# Designing a minibinder against ribosomal protein uL18

The target was uL18, a protein of the large ribosomal subunit. Its site spanned a sheet face bearing exposed aromatic and aliphatic side chains, bordered by polar and charged residues. All structures and outcomes described here were computed, not measured.

Target sequence: MISKPDKNKLRQKRHTRVRGKISGTTETPRLNVFRSNTNIYAQVIDDVTGTTLASASSLKLTGTKTEQAAEVGKLVAEAAKAKGVEEVVFDRGGYLYHGRVAALATAAREAGLKF

Starting binder, 93 residues: DSEEESEDILEVLLEALEEFKKFRRIVKKIFRKNNFSKLSDKVVEEIMEDMGNFMRQVRRIFRKRGHPKLINPVFDAFAEYFDKLLEEALREQ

Structure prediction before any mutation:
């Protein structure tokens, strides 16, 4: 009666930790948004491989913050589509779905991403 | 109980802080590797990849420990520090 399975279960848990919290996959990557006071950033991330498939930011954009957010949404969607991504899981990062985040999401949908 | 909840939240915040420290070091290394150059497309792309990894790890920490409602305030705090980090790095040229 020895309970050594705990060690094996812990190894399995570590190997699948990304899987247990994956919000995006290779077929349906995660559209992630990060918003600072002055900028907005978006990435399309394959959470299985841990790689970023597409990204865009407002760092070199002009216009209002809302106009910049819309452009970021368009740019990241175009970059994702160039990599063959058609559908994403939108991860607001806990932000409310309005203002700059909504502008980004609307533009990304208008550029052809499904979510 | 309330004290146990507070201690668990503190541990989660400390783990998130460690992830931010790792991200900050990576950003500084990226700028040093590029001679503190302006925000070229390459520098931005490298930072964005590491930012995505950082945010994923922080979200995992809070969700695993049962505190998903703290993710927003924590990311808001990190966003302010990130703006300052970029300003500092650009000034050093």
């Amino acid at each position: 009666m020895i309970s050594k399975p705990d060690k094996n279960k812990l190894r399995q848990k570590r190997h699948t930790r990304v899987r247990g919290k994956i919000s995006g996959t290779t077929e349906t990557p995660r559209l992630n948004v990060f918003r600072s006071n002055t900028n907005i950033y978006a990435q399309v991330i394959d959470d299985v491989t841990g790689t970023t498939l597409a990204s865009a930011s407002s760092l070199k954009l002009t216009g209002t913050k809302t106009e910049q957010a819309a452009e970021v949404g368009k740019l990241v969607a175009e970059a994702a589509k160039a990599k063959g991504v058609e559908e994403v899981v939108f991860d607001r990062g806990g932000y409310l779905y309005h203002g700059r985040v909504a502008a980004l999401a609307t533009a990304a949908r208008e550029a052809g991403l499904k979510f | 109980d309330s004290e146990e909840e507070s201690e668990d939240i503190l541990e989660v915040l400390l783990e998130a802080l460690e992830e931010f420290k790792k991200f900050r070091r990576i950003v500084k290394k990226i700028f040093r590797k590029n001679n503190f150059s302006k925000l070229s497309d390459k520098v931005v792309e490298e930072i964005m990849e590491d930012m995505g990894n950082f945010m994923r790890q922080v979200r995992r920490i809070f969700r695993k420990r049962g505190h998903p409602k703290l993710i927003n305030p924590v990311f808001d705090a990190f966003a302010e520090y990130f703006d300052k980090l970029l300003e500092e790095a650009l000034r050093e040229q």

The starting design served as the first reference. Its second helix lay across the target's Phe34 and Tyr41, with the third helix alongside. Each variant was built on the reference, the best design so far, and compared with it.

## Ser40Leu and Glu45Gln

Carrying Ser40Leu and Glu45Gln, the complex was predicted to be less stable than the reference. Loop residue Ser40 had only grazed the target's Lys60, and Glu45, in helix 2, its Ser55. These marginal contacts did not explain why no reliable pose emerged.

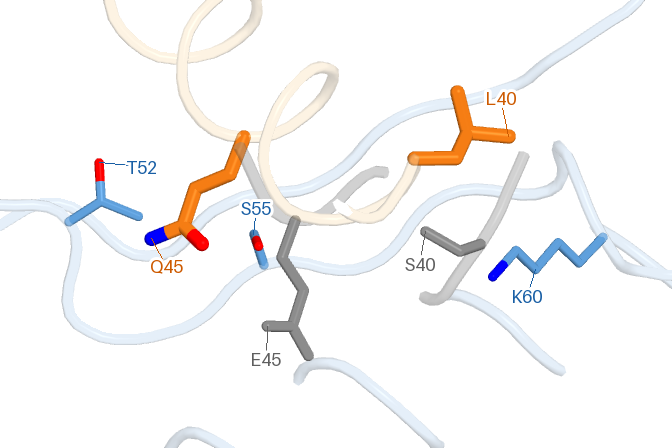
Glu45Gln and Ser40Leu near the target's Thr52, Ser55 and Lys60, with old side chains gray, new ones orange and target residues blue. The close-ups each come from a single predicted structure, whose polar contacts are dashed; the discussion ignores those that don't recur across predictions.

## Met51Gln

With Met51Gln, predicted binding deteriorated. The helix 2 methionine had rested against the target's Phe34 and Tyr41, and the variant could not be confidently placed. A polar amide probably suited this aromatic patch poorly.

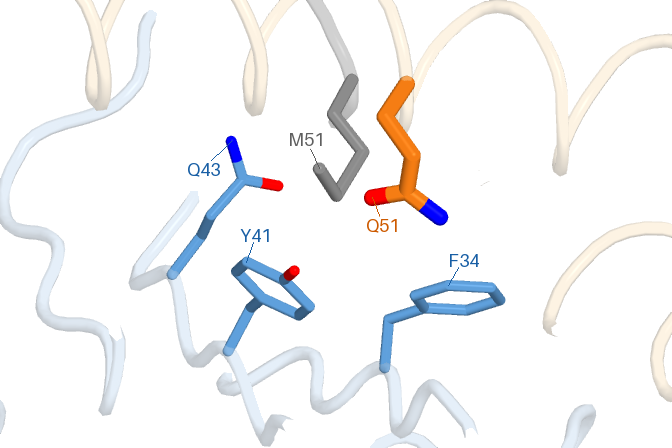
Met51Gln beside the target's Phe34, Tyr41 and Gln43.

## Arg59Tyr and Phe82Leu

What Arg59Tyr and Phe82Leu did was boost predicted binding, making this the reference. In helix 2, Arg59 had paired with the target's Asp91 but sat near its positive Arg30. In a shifted pose, tyrosine packed against the target's Ile22 and Arg30 and hydrogen-bonded to Ser23, plausibly relieving repulsion. Leu82, in helix 3, kept the target's Tyr41 but lost Phe34. Neither mutation was tested alone.

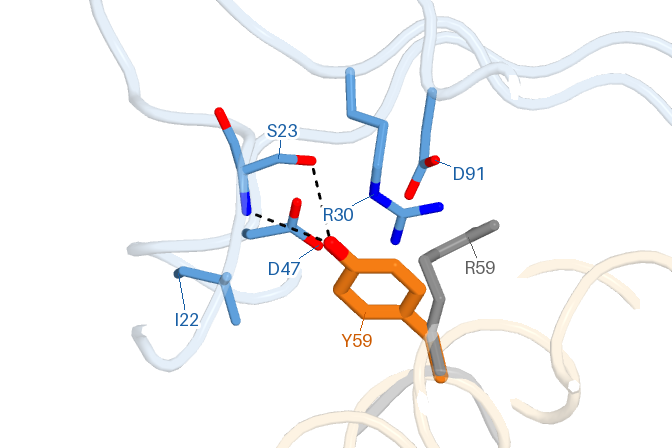
Arg59Tyr near the target's Ser23, Arg30 and Asp91, with the old binder overlaid on the new pose.

## Arg56Asn and Arg65Ala

The Arg56Asn, Arg65Ala mutant roughly preserved predicted binding, and the reference stayed. In helix 2, Asn56 retained arginine's hydrogen bond to the target's Gly50 backbone, though not its packing. Ala65 gave up only a glancing contact with the target's His15. Neither arginine seemed essential.

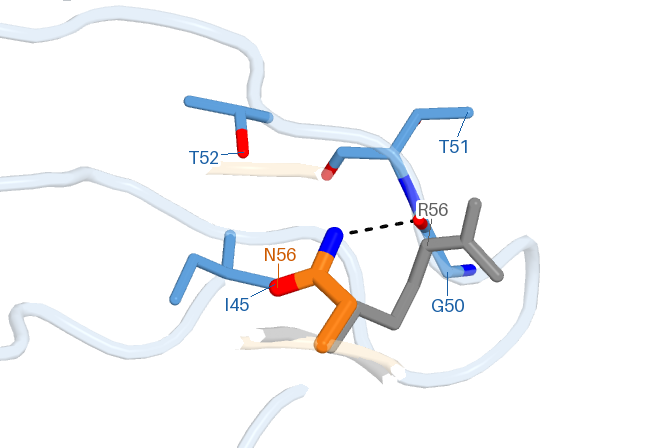
Arg56Asn near the target's Ile45 and Gly50, with the old binder overlaid on the new pose.

## Arg56Asn, Tyr59His, Arg65Met and Gly66Ala

Were Arg56Asn, Tyr59His, Arg65Met and Gly66Ala adopted, the target would be held far more weakly, the prediction indicated. No credible pose formed. Asn56 had just been tolerated, and binder positions 65 and 66 hardly reached the target, so suspicion fell on losing Tyr59's packing and hydrogen bonds.

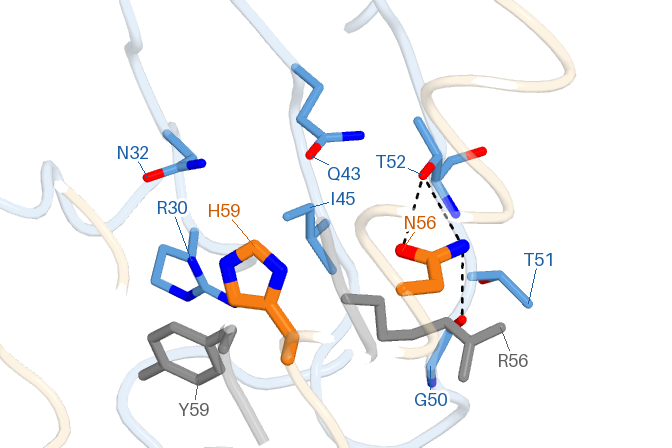
Tyr59His and Arg56Asn near the target's Arg30, Asn32 and Gly50.

## Ile71Tyr

With Ile71Tyr engineered in, the binder was predicted to be a much looser partner. Ile71, in helix 3, had made no lasting target contact, yet the variant had no dependable pose. The larger ring may have crowded neighboring binder side chains.

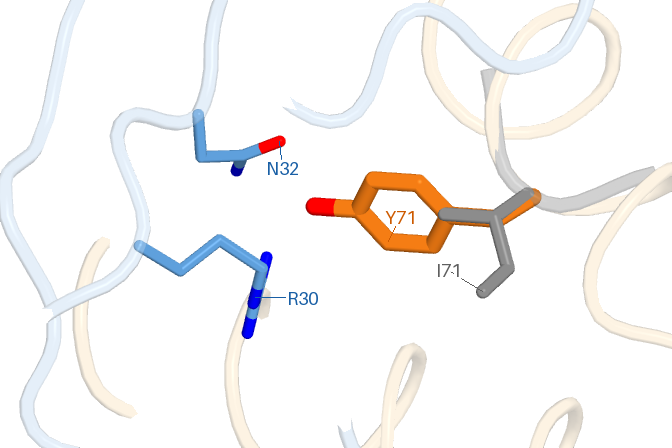
Ile71Tyr near the target's Arg30 and Asn32, with the variant overlaid on the earlier pose.

## Leu39Ala, Met55Phe, Tyr59Lys and Glu80Lys

Carrying Leu39Ala, Met55Phe, Tyr59Lys and Glu80Lys, the modelled complex appeared far less stable. The original residues had engaged, respectively, the target's Leu59, Phe34, Arg30 and Asn37, among others. Lys59 would return positive charge to that arginine's vicinity, but with no reliable pose, the cause remained unresolved.

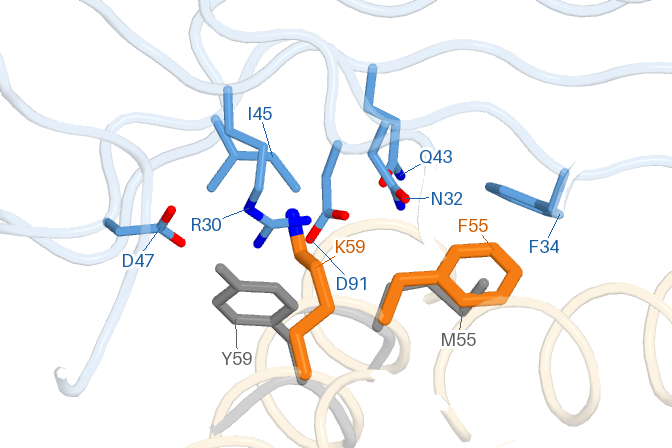
Tyr59Lys and Met55Phe near the target's Arg30 and Phe34, with the variant overlaid on the earlier pose.

## Met51Leu and Met55Val

With Met51Leu and Met55Val, predicted binding improved, and both were carried forward. Leu51 kept the contacts with the target's Phe34 and Tyr41. Val55, a helical turn away, extended its packing from the target's Phe34 to Asn32 and Ile45. Branched side chains, less flexible than methionine, may have settled against the sheet more readily.

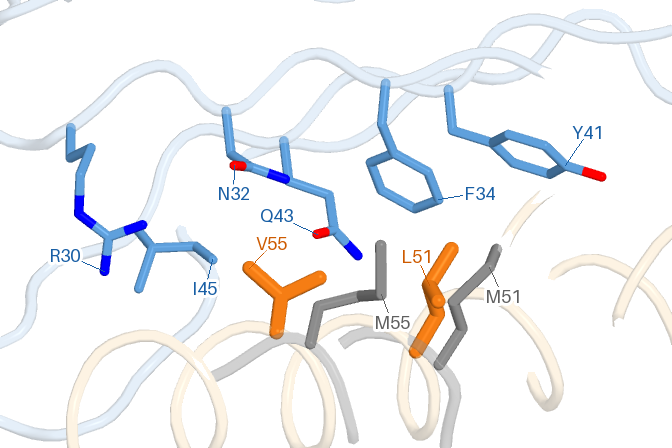
Met55Val and Met51Leu against the target's Asn32, Phe34, Tyr41 and Ile45.

## Asp8Gly and Arg65Phe

The effect of Asp8Gly and Arg65Phe was to reduce predicted binding. Asp8, in helix 1, had formed a salt bridge with the target's Arg11, while binder Arg65 lay near that same positive charge. Neither replacement kept a steady target contact. Losing the bridge, or loosening a helix with glycine, may have outweighed any relief of repulsion.

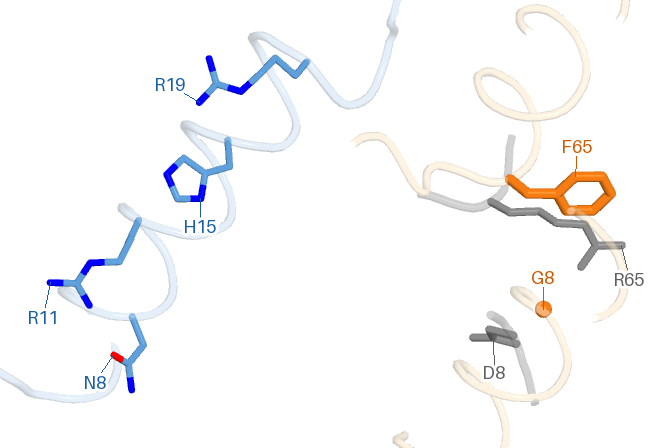
Arg65Phe and Asp8Gly near the target's Arg11, His15 and Arg19.

## Arg56Tyr

The Arg56Tyr mutant showed enhanced predicted binding and became the reference. Arginine had packed against the target's Ile45 and Gly50, hydrogen-bonding to the latter's backbone. Tyrosine lost that bond but covered both residues and the target's Asp47, while binder Tyr59 regained its hydrogen bond to the target's Ser23. A broad ring apparently suited this edge of the sheet.

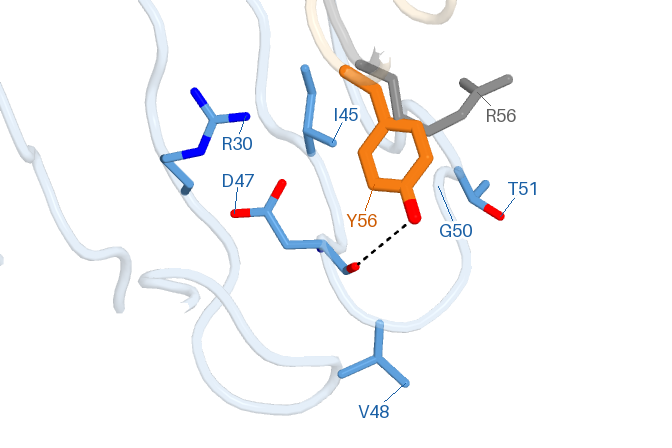
Arg56Tyr beside the target's Ile45, Asp47 and Gly50.

## Tyr56His and Tyr59Ile

Should Tyr56His and Tyr59Ile be adopted, a far weaker hold on the target would be expected. His56 no longer reached the target's Ile45. Ile59 still touched the target's Arg30 but lost Asp47 and, lacking a hydroxyl, the bond to Ser23. Both smaller side chains covered less of the site.

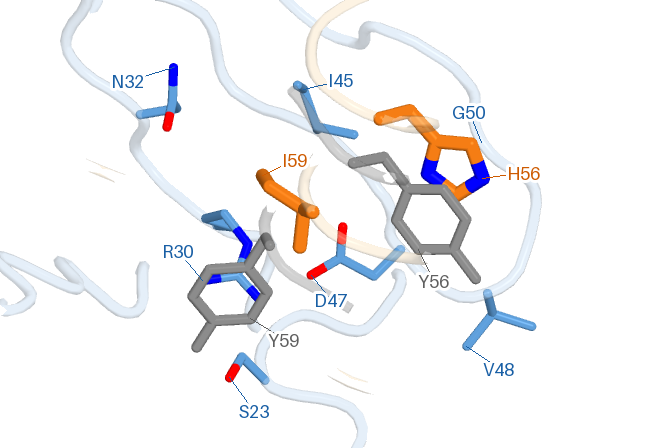
Tyr56His and Tyr59Ile near the target's Ser23, Arg30, Ile45 and Asp47.

## Glu4Arg, Glu11Ala, Glu49Asp and Leu51Thr

With Glu4Arg, Glu11Ala, Glu49Asp and Leu51Thr introduced, the binder was modelled as a looser partner. In helix 1, position 4 lost faint contacts and position 11 its salt bridge to the target's Arg11. Position 49 stayed clear of the target. Thr51 kept the target's Phe34 but lost Tyr41, echoing the earlier difficulty with a polar residue there.

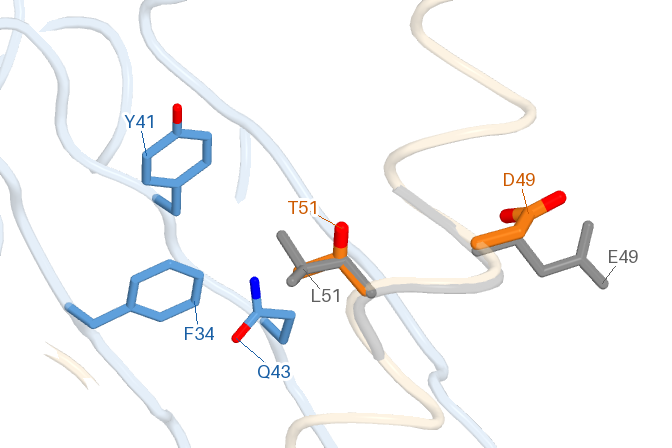
Leu51Thr and Glu49Asp near the target's Phe34, Tyr41 and Gln43.

## Glu11Ala, Ile71Tyr, Phe75Asn and Ala77Arg

Carrying Glu11Ala, Ile71Tyr, Phe75Asn and Ala77Arg, the complex was predicted to be more stable, and this became the reference. Tyr71 now packed against and hydrogen-bonded to the target's Asn32. Asn75, also in helix 3, kept phenylalanine's contact with the target's Phe34. Ala11 again gave up the salt bridge, and position 77 remained off the interface.

Ile71Tyr alone had fared much worse in an earlier background. The smaller Asn75, or the previously adopted Val55, may have made room for its ring, though no variant isolated this.

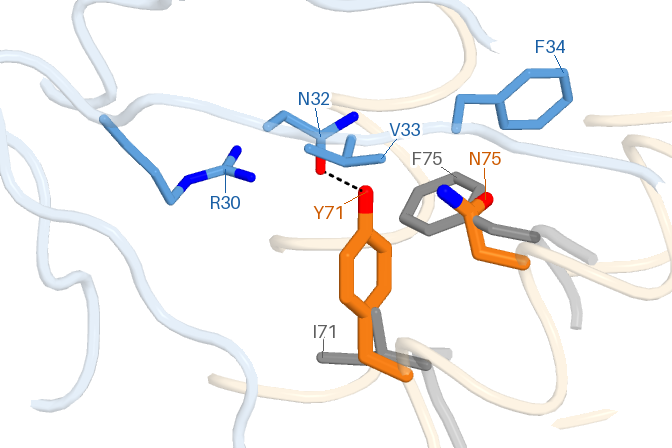
Phe75Asn and Ile71Tyr beside the target's Asn32 and Phe34.

## Arg63Asn, Gly66Leu, Pro73Leu and Ala79Leu

With Arg63Asn, Gly66Leu, Pro73Leu and Ala79Leu, predicted binding deteriorated sharply. Asn63, in helix 2, lost arginine's salt bridge to the target's Asp91 and hydrogen bond to its Lys21 backbone. In helix 3, Leu73 left the target's Gly94, while Leu79 kept Phe34 but lost Arg35 and Ser36, perhaps being too bulky to sit close. Position 66 made no steady contact either way. The pose shifted, breaking contacts with the target's Leu59.

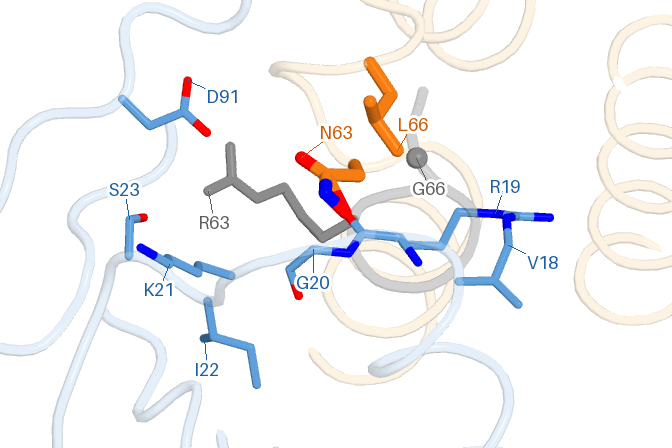
Arg63Asn and Gly66Leu near the target's Lys21, Ser23 and Asp91.

## Glu4Asp

What Glu4Asp did was leave predicted binding about as it was, so the reference stood. Glutamate had packed against the target's Arg14 and formed a salt bridge, whereas the shorter aspartate merely brushed it. That peripheral bridge seemed to contribute little.

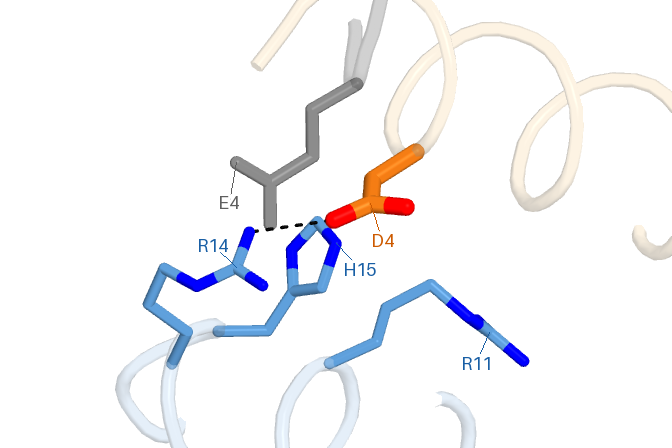
Glu4Asp near the target's Arg11, Arg14 and His15.

## Pro73Leu and Phe78Gly

The Pro73Leu, Phe78Gly mutant showed diminished predicted binding. Leu73 again lost proline's contact with the target's Gly94, and Gly78 scarcely reached the target's Phe34, where the phenylalanine had packed. Glycine may also have destabilized helix 3.

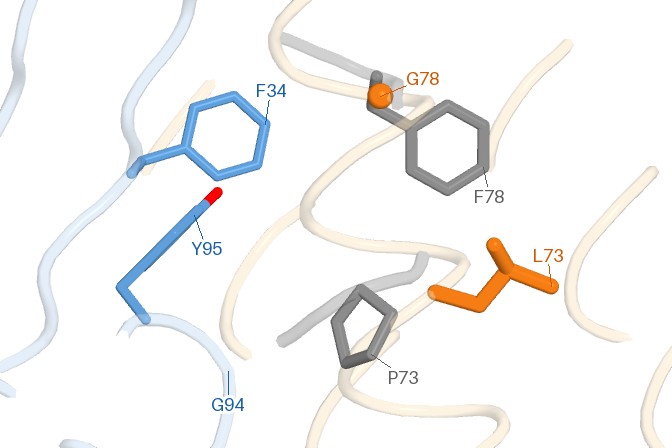
Phe78Gly and Pro73Leu near the target's Phe34, Gly94 and Tyr95.

## Leu51Val, Phe54Ile, Tyr59Asn and Glu80Trp

Were Leu51Val, Phe54Ile, Tyr59Asn and Glu80Trp adopted, the target would be held far more weakly, according to the model. No trustworthy pose remained. The mutations shrank side chains facing the target's Phe34 and Arg30 and replaced the glutamate that hydrogen-bonded to its Asn37. Any of these could have contributed.

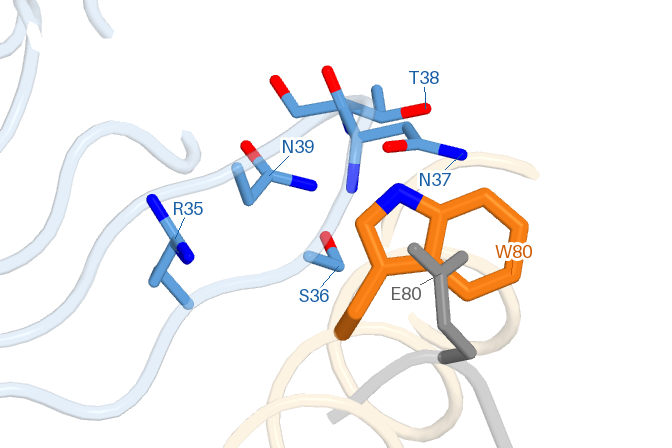
Glu80Trp near the target's Ser36 and Asn37, with the variant overlaid on the earlier pose.

## Ser40Met, Lys69Ile, Ala79Ser and Leu82Ala

With Ser40Met, Lys69Ile, Ala79Ser and Leu82Ala built in, the binder was predicted to be a much looser partner. It could not be placed with confidence. Ser40 and Lys69 had only skimmed the target, whereas Ala79 and Leu82 both met its Phe34. Added polarity and lost bulk there were the likelier causes.

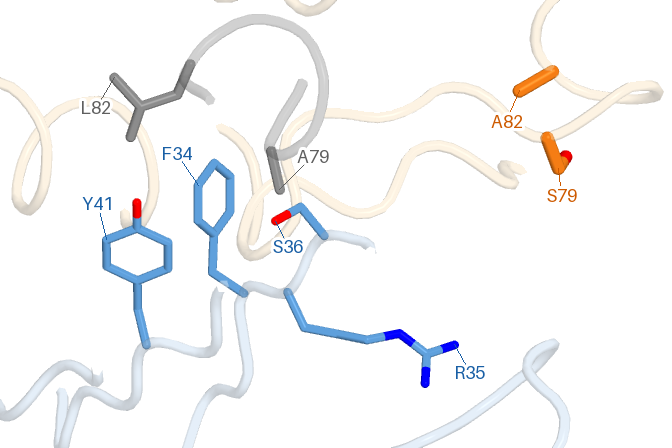
Ala79Ser and Leu82Ala near the target's Phe34 and Tyr41, with the variant overlaid on the earlier pose.

## The final design

The best design carried Glu11Ala, Met51Leu, Met55Val, Arg56Tyr, Arg59Tyr, Ile71Tyr, Phe75Asn, Ala77Arg and Phe82Leu. It was predicted to bind far better than the start, with a confidently modelled interface.

Final sequence: DSEEESEDILAVLLEALEEFKKFRRIVKKIFRKNNFSKLSDKVVEEIMEDLGNFVYQVYRIFRKRGHPKLYNPVNDRFAEYLDKLLEEALREQ

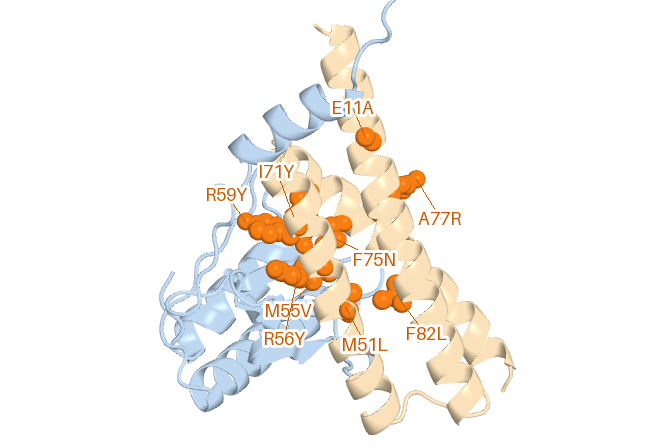
The final complex, with the target pale blue, the binder pale orange and side chains differing from the start as orange spheres.

## What this target wants

The predictions favored a largely hydrophobic cover for the target's Phe34 and Tyr41, supplied by binder Leu51, Phe54, Val55, Phe78, Leu82 and a small Ala79. Asn75 was accommodated beside them.

Toward the rim, they favored tyrosines, which combine packing with hydrogen bonding: binder Tyr56 over the target's Ile45 and Asp47, Tyr59 at its Arg30 and Ser23, and, given suitable neighbors, Tyr71 at its Asn32. The best design also paired binder Arg63 with the target's Asp91, Glu80 with its Asn37, and Pro73 with its Gly94, though none was tested alone.

The predictions disfavored polar residues at binder position 51 and, always amid other mutations, replacing Tyr59, altering Ala79 or stripping bulk from around the target's Phe34. The salt bridges from binder positions 4 and 11 appeared dispensable.